# Nanobody variants against an XRE family transcriptional regulator from Bacillota

Target sequence: MILTEEIENSLKNEAEIDDLLKQIHDMDFSEYIHHLFEKYHLKEADIIRKSGLERTYAYKIIRGEKGKNAKDKIYRLALAMNLTQKETNHLLSLNNAGDLYPHNARDLILLNGLLKKQTVEEVNIELYNHDLEPLKD

Starting nanobody, numbered sequentially along the chain: QVQLVESGGGLVQAGGSLRLSCTASGRTSSINSMAWFRQAPGKEREFLATVRWKDDKTYYMDSVKGRFTISRDKGKNTVYLQMDSLKPEDTAVYYCTASAQEPIPTFYWGQGTQVTVSS

Co-folded model of the target and the binder:
């Protein structure tokens, strides 16, 4: 997978657009999340357990199936995987679930959870402390 | 920095009761809530209950609702977990946590206290 930074650097160095187009692969959600599992040497079973998602449903999400409350469920997976904000928002974008936006109060708490490497339950406590809805499962 | 010290753990027979306590010290004025977690050998750490500082509102996991009660001592930085109708499955290290606004929420953890429920 070619990274956004590599693309930007290549364009700054006057690379031909045709050559870059040959290198770009549109990863779908399933391809990208599996790439992250490999990048971080993660086991799917461990991540699903940490996410608190029902096992069968979690595998459907990982395969890229759309469903209700996808933003919260993808966030649960991202938190369990210790993903960055950029990686998390990329997953959300690939599922059309909407980015974590720092000027939205709930999303700010979720972003803080990623930064501080909080667990799902720690994030839910913070949501509860601010009278906000807990992460859907 | 907030420091948390748990106490009250020990050995108890199934069906019995224990009361855990946890006292916060240090920069305690920013505490928003305190909570109890537990971790059994080979299992993930499990949230149990939390109490919110501003209004004493509580929230419990379904697995302990009705058996465990979280409370705080008004005027102190101490939280309690009353555990009734204990089962061997409740055997774990029990951890106290505090969420503090500094200025972004930060979690602090105690060292844990062992609870062993014999059958």
């Amino acid at each position: 997978m070619i990274l956004t930074e590599e693309i930007e650097n290549s364009l700054k160095n006057e690379a031909e657009i045709d050559d870059l187009l040959k290198q770009i692969h549109d990863m779908d959600f399933s391809e990208y999340i599996h790439h992250l599992f490999e990048k971080y040497h993660l086991k799917e079973a461990d991540i699903i357990r940490k996410s608190g998602l029902e096992r069968t449903y979690a595998y459907k999400i990982i395969r890229g199936e759309k469903g209700k409350n996808a933003k919260d469920k993808i966030y649960r997976l991202a938190l369990a995987m210790n993903l960055t904000q950029k990686e998390t928002n990329h997953l959300l974008s690939l599922n059309n679930a909407g980015d974590l936006y720092p000027h939205n109060a709930r999303d700010l708490i979720l972003l803080n959870g990623l930064l501080k490497k909080q667990t799902v339950e720690e994030v839910n406590i913070e949501l509860y402390n601010h009278d906000l809805e807990p992460l859907k499962d | 920095q907030v420091q948390l010290v748990e106490s009250g753990g020990g050995l108890v027979q199934a069906g019995g009761s224990l009361r855990l306590s946890c006292t916060a010290s240090g920069r305690t004025s920013s505490i928003n809530s305190m909570a109890w977690f537990r971790q059994a050998p080979g299992k993930e750490r499990e949230f149990l209950a939390t109490v919110r500082w501003k209004d004493d509102k509580t929230y419990y996991m379904d697995s302990v609702k009705g058996r465990f009660t979280i409370s705080r001592d008004k005027g102190k930085n101490t939280v309690y977990l009353q555990m009734d109708s204990l089962k061997p499955e409740d055997t774990a290290v029990y951890y106290c946590t505090a969420s503090a606004q500094e200025p972004i929420p930060t979690f602090y953890w105690g060292q844990g206290t062992q609870v062993t429920v014999s059958s």

All structures and substitution effects described here come from computational prediction, not from measurement.

## S33Y + K54Y + F107N

In the starting nanobody, our first parent sequence, Ser33 (CDR1) hydrogen-bonds to target Asn129, Lys54 (CDR2) forms a salt bridge with target Asp131, and Phe107 (CDR3) rests against target Glu122, Ile125 and Glu126.

The variant is predicted to bind worse. Tyr33 gains packing and a hydrogen bond to target Glu126, but Tyr54 makes no stable contact and Asn107 only grazes the target. Losing the aromatic ring at 107 is a plausible cost, though simultaneous substitutions obscure the cause.

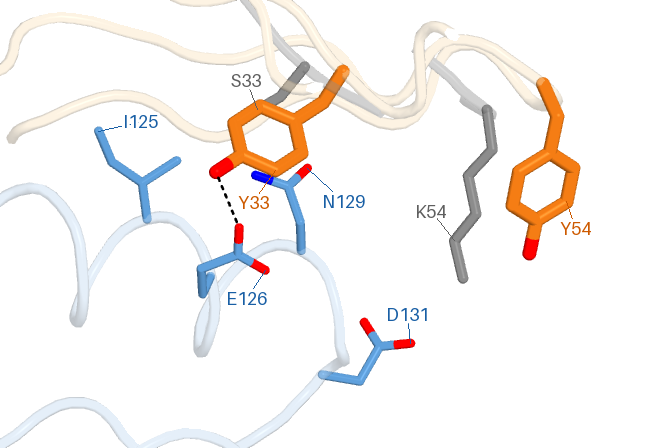
S33Y + K54Y near target Ile125, Glu126, Asn129 and Asp131, with old side chains gray, new ones orange and target residues blue. Throughout, dashed lines are the polar contacts of just the one model drawn; a bond that most other predictions lack is treated as absent in the text.

## K57Y + P105Q

Lys57 in CDR2 lies against target Tyr128 and hydrogen-bonds to it through its backbone. Pro105 in CDR3 makes backbone hydrogen bonds to target Asn112 and Lys116 and touches Glu126.

Predicted affinity decreases, and no reliable binding pose emerges. Proline restricts backbone motion, so replacing it may loosen a loop that presents those hydrogen bonds, although K57Y could also be responsible.

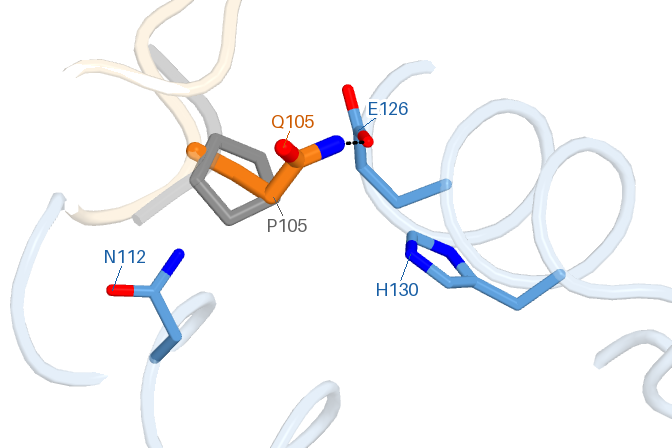
P105Q with target Asn112, Glu126 and His130.

## S99L + Q101L + I104L

Within CDR3, Ser99 hydrogen-bonds to target Glu126, Gln101 has no consistent partner, and Ile104 contacts target Asn112.

This variant is expected to be a weaker binder. Leu99 replaces the hydrogen bond with packing, Leu101 remains unengaged, and Leu104 only brushes target Lys116. The binder's Lys54 also loses its salt bridge. No single leucine can be blamed.

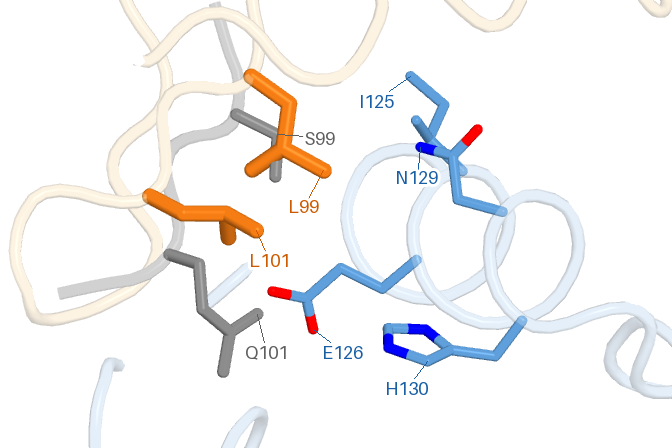
S99L + Q101L with target Ile125, Glu126, Asn129 and His130.

## S99V + P105H

Both CDR3 residues meet target Glu126, Ser99 by hydrogen bonding and Pro105 by packing. The proline's backbone also bonds to target Asn112 and Lys116.

The pair is computed to be unfavorable. Val99 makes only marginal contact, and His105 hydrogen-bonds to target Glu126 but gives up the backbone bonds, which may have mattered more.

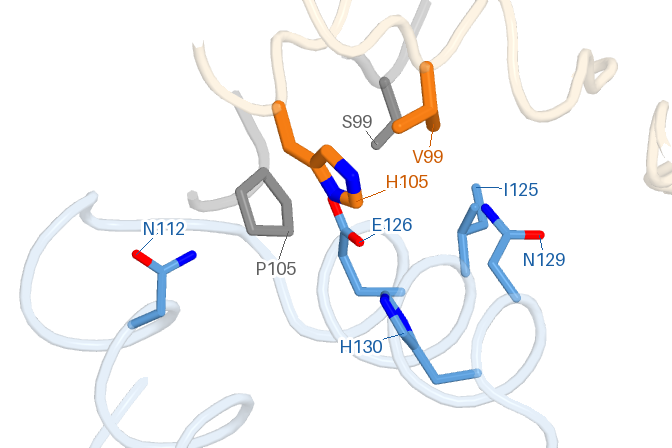
S99V + P105H with target Asn112, Ile125, Glu126, Asn129 and His130.

## T106D

Thr106 in CDR3 hydrogen-bonds to target Lys116.

Predicted affinity is essentially unchanged, so the parent sequence stays. Although aspartate could pair with lysine, Asp106 forms no lasting contact here. The threonine's hydrogen bond appears dispensable.

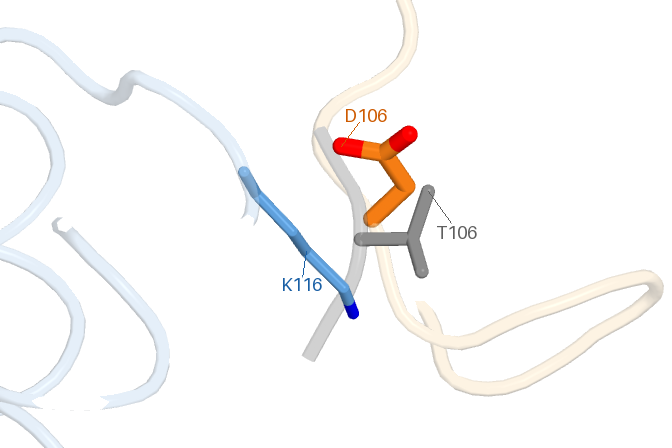
T106D beside target Lys116.

## D56G + S99A + I104L

Asp56 in CDR2 has no stable target contact, while Ser99 hydrogen-bonds to target Glu126 and Ile104 touches target Asn112.

The variant is predicted to bind about as well as the parent sequence and is not kept. Gly56 stays unengaged, Ala99 just reaches target Glu126, and Leu104 skims target Lys116. The serine's hydrogen bond seems inessential, unless another substitution offsets its loss.

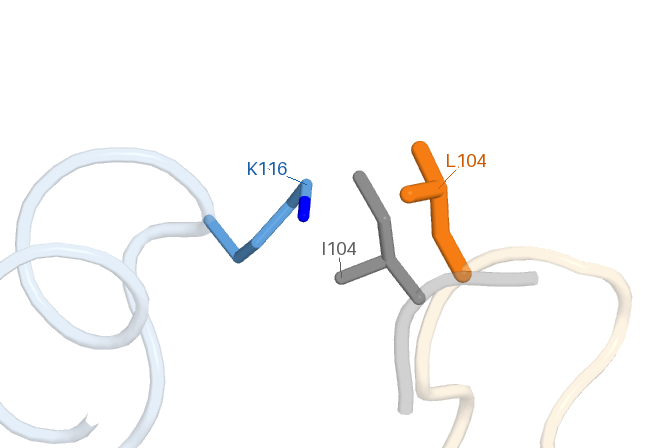
I104L near target Lys116, with the parent overlaid on the variant's pose.

## A35I + S99K + P105Q

Ala35 in CDR1 lightly touches target Ile125. Ser99 bonds to target Glu126, and Pro105's backbone to target Asn112 and Lys116.

Predicted affinity decreases sharply, leaving no credible pose. Larger side chains at 35 and 99 may crowd the target helix, and the proline's rigidity is again lost, but these effects cannot be separated.

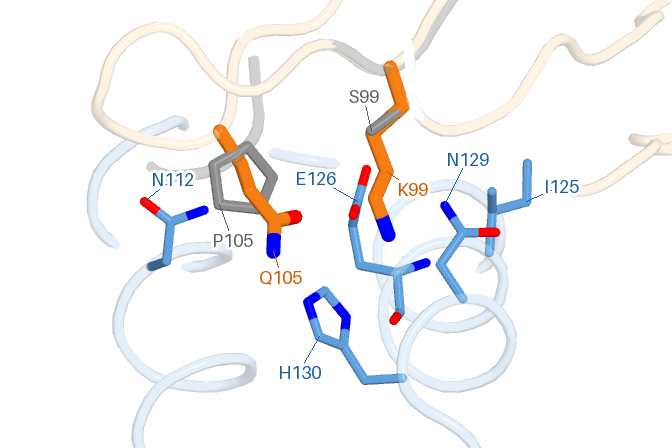
S99K + P105Q overlaid on the parent's pose, with target Asn112, Ile125, Glu126, Asn129 and His130.

## F107Y

The ring of Phe107 lies across target Glu122, Ile125 and Glu126. Tyrosine adds only a hydroxyl.

This substitution is computed to be strongly unfavorable, and the complex can no longer be modelled with confidence. The site probably lacks room for the hydroxyl, or buries it without a suitable partner.

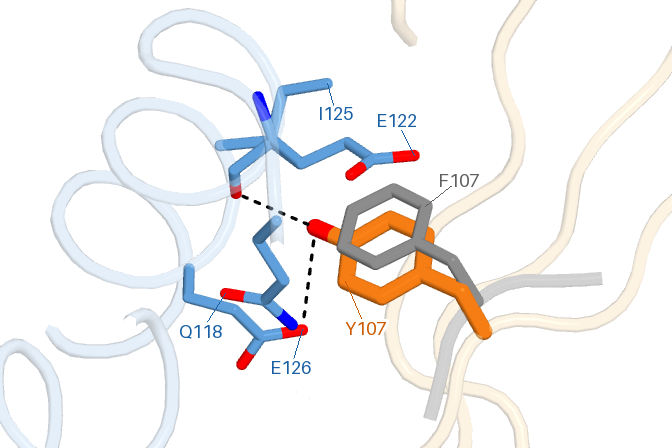
F107Y with target Gln118, Glu122, Ile125 and Glu126.

## A35E + I104W + F107N

Ala35 grazes target Ile125, Ile104 meets target Asn112, and Phe107 covers target Glu122, Ile125 and Glu126.

The variant is expected to be a much weaker binder and has no dependable pose. It puts charge near a hydrophobic residue, adds bulk at 104 and removes the ring at 107. Any of these could contribute.

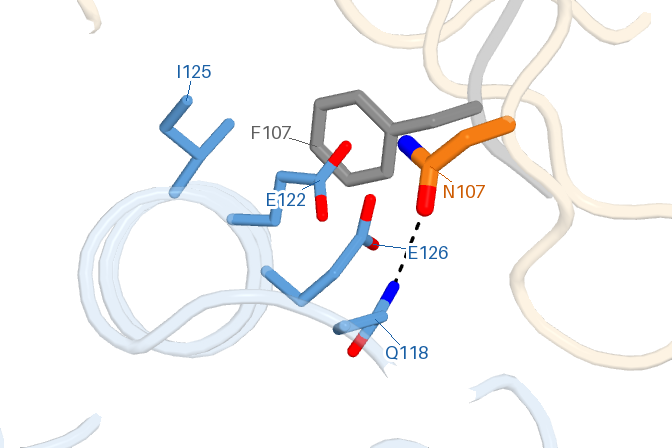
F107N with target Gln118, Glu122, Ile125 and Glu126.

## I104L

Ile104 sits against target Asn112. Leucine is the same size but branches farther from the backbone.

Predicted affinity increases, and this variant becomes the parent sequence. Leu104 keeps the contact with target Asn112 and also reaches target Leu108, suggesting a better hydrophobic fit. Elsewhere, the binder's Asn32 meets target Asn129 and its Gln101 hydrogen-bonds to target His130, while its Thr58 and Tyr59 release target Tyr128. Accompanying substitutions may have masked this benefit earlier.

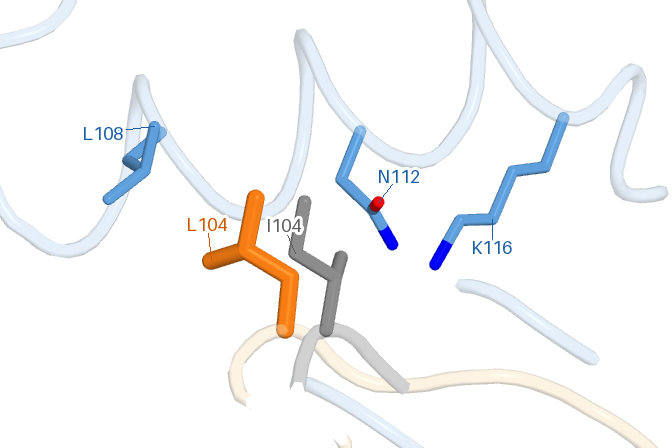
I104L with target Leu108, Asn112 and Lys116.

## N32Q + S99L + T106D

Asn32 in CDR1 now touches target Asn129. Ser99 and Thr106 hydrogen-bond to target Glu126 and Lys116, respectively.

The combination is predicted to bind better and is carried forward, joining I104L. Leu99 nestles against target Glu126 and Asn129, Asp106 lies against target Lys116, and Gln32 only brushes target Asn129. The binder's Phe47 gains a backbone hydrogen bond to target Glu121, and its Tyr59 returns to target Tyr128.

Broader packing may outweigh the lost hydrogen bonds. However, S99L also appeared in an unfavorable variant and T106D alone was neutral, so the credit belongs to the combination.

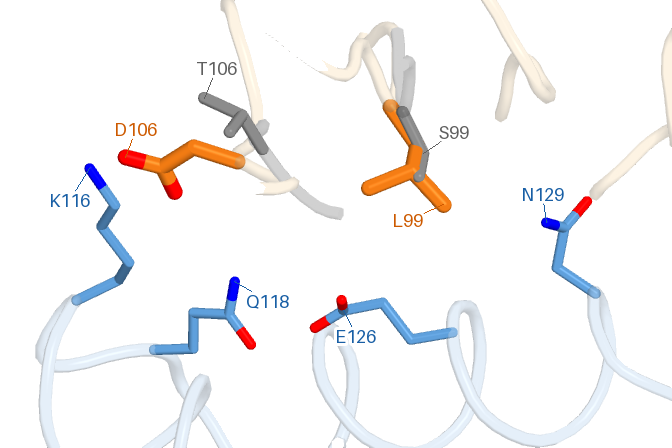
S99L + T106D with target Lys116, Gln118, Glu126 and Asn129.

## S33K

In the current parent sequence, Ser33 makes only light contact with target Ile125 and Asn129.

Lysine here is predicted to bind far worse, with no trustworthy pose. A long, charged side chain probably fits poorly so close to the target helix. Even a residue with little contact can be hard to replace.

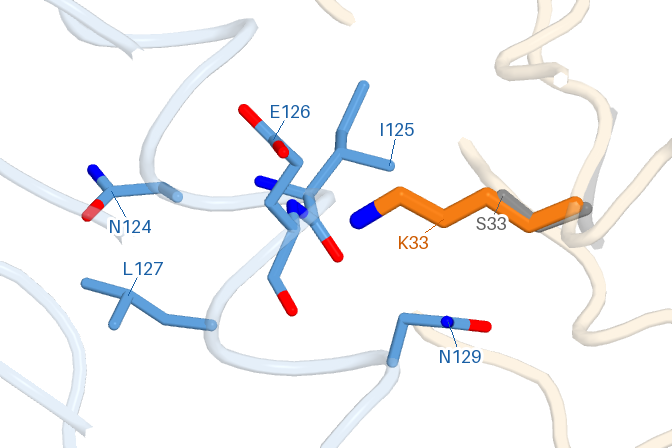
S33K overlaid on the parent's pose, with target Asn124, Ile125, Glu126, Leu127 and Asn129.

## S33D + R52H

Ser33 grazes target Ile125 and Asn129. Arg52 in CDR2 leans on target Asn129, hydrogen-bonds to its backbone and forms a salt bridge with target Asp131.

Predicted affinity decreases steeply, and the pose becomes uncertain. Histidine, shorter and mostly neutral, is unlikely to reproduce arginine's interactions, while Asp33 brings negative charge toward an acidic surface. Either could explain the result.

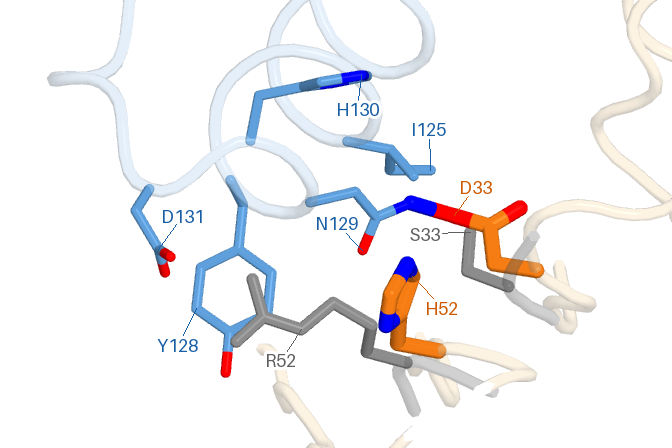
S33D + R52H with target Ile125, Tyr128, Asn129, His130 and Asp131.

## D56G + Q101G

Neither Asp56 in CDR2 nor Gln101 in CDR3 contacts the target consistently in this parent sequence.

The variant is expected to be a stronger binder and becomes the new parent sequence. Neither glycine engages the target, so direct contacts do not explain the gain. Added flexibility may let the loops settle: the binder's Gln32 now hydrogen-bonds to target Asn129, its Thr50 meets target Ile125, and its Leu104 shifts its packing from target Lys116 to Asn112.

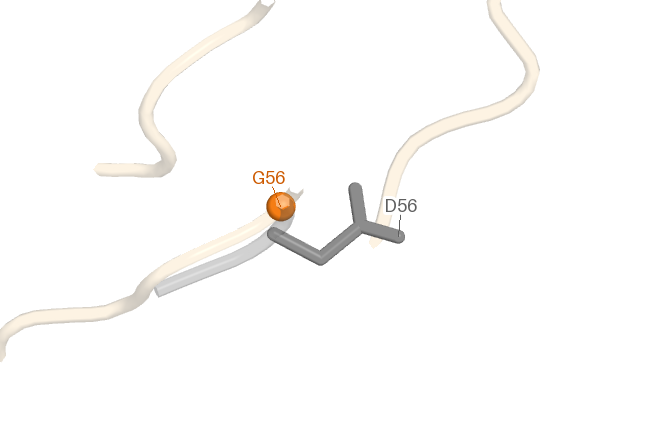
D56G, with no target residue close enough to be drawn.

## F107M

Phe107 now spans target Gln118, Glu122, Ile125 and Glu126.

Methionine is computed to be highly unfavorable, so the parent sequence stands. Of those contacts, Met107 retains only Glu122, and the binder's Gln32 and Asp106 lose their hydrogen bonds to target Asn129 and Gln118. Hydrophobicity alone seems insufficient without the ring's broad, flat shape.

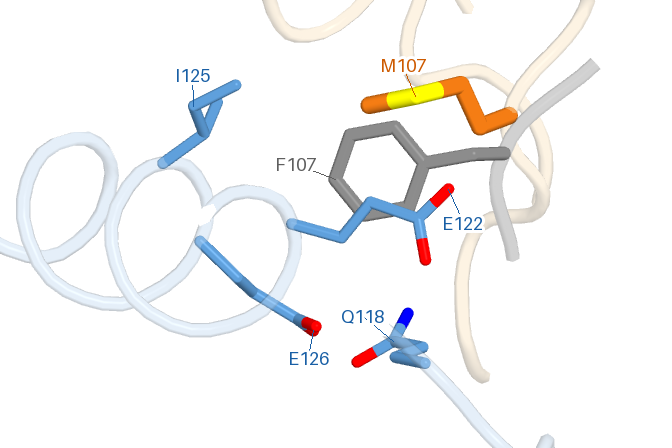
F107M with target Gln118, Glu122, Ile125 and Glu126.

## The final design and what the target favors

The best design carries N32Q + D56G + S99L + Q101G + I104L + T106D. It has a confidently modelled interface and is predicted to bind far better than the starting nanobody.

Final sequence: QVQLVESGGGLVQAGGSLRLSCTASGRTSSIQSMAWFRQAPGKEREFLATVRWKDGKTYYMDSVKGRFTISRDKGKNTVYLQMDSLKPEDTAVYYCTALAGEPLPDFYWGQGTQVTVSS

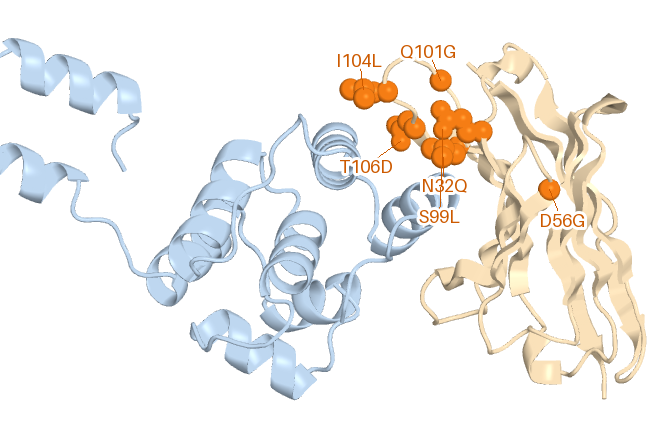
The final complex, with the target pale blue, the binder pale orange and substituted side chains as orange spheres.

The predictions favor nonpolar coverage of the target helix around Glu121, Glu122, Ile125 and Glu126. Phenylalanine at binder position 107 is the clearest requirement, since neither tyrosine nor methionine can stand in for it. Framework Phe37, Phe47 and Trp109 cover the same helix, and framework Glu44 pairs with target Arg49, though these binder residues were never varied.

In CDR3, the predictions favor leucine at 104 near target Asn112, and keeping Pro105, whose backbone bonds to target Asn112 and Lys116. In CDR2, the positive charges of Arg52 and Lys57 complement target Asp131, while Tyr59 rests on target Tyr128. The evidence for keeping Pro105, Arg52 and Lys57 comes only from combined substitutions. Likewise, Gln32, Leu99 and Asp106 are favored as a set, and Gly56 and Gly101 as a pair.

The predictions argue against changing the ring at 107 or placing lysine at 33. More tentatively, they favor keeping binder positions 33 and 35 small and uncharged where they face target Ile125.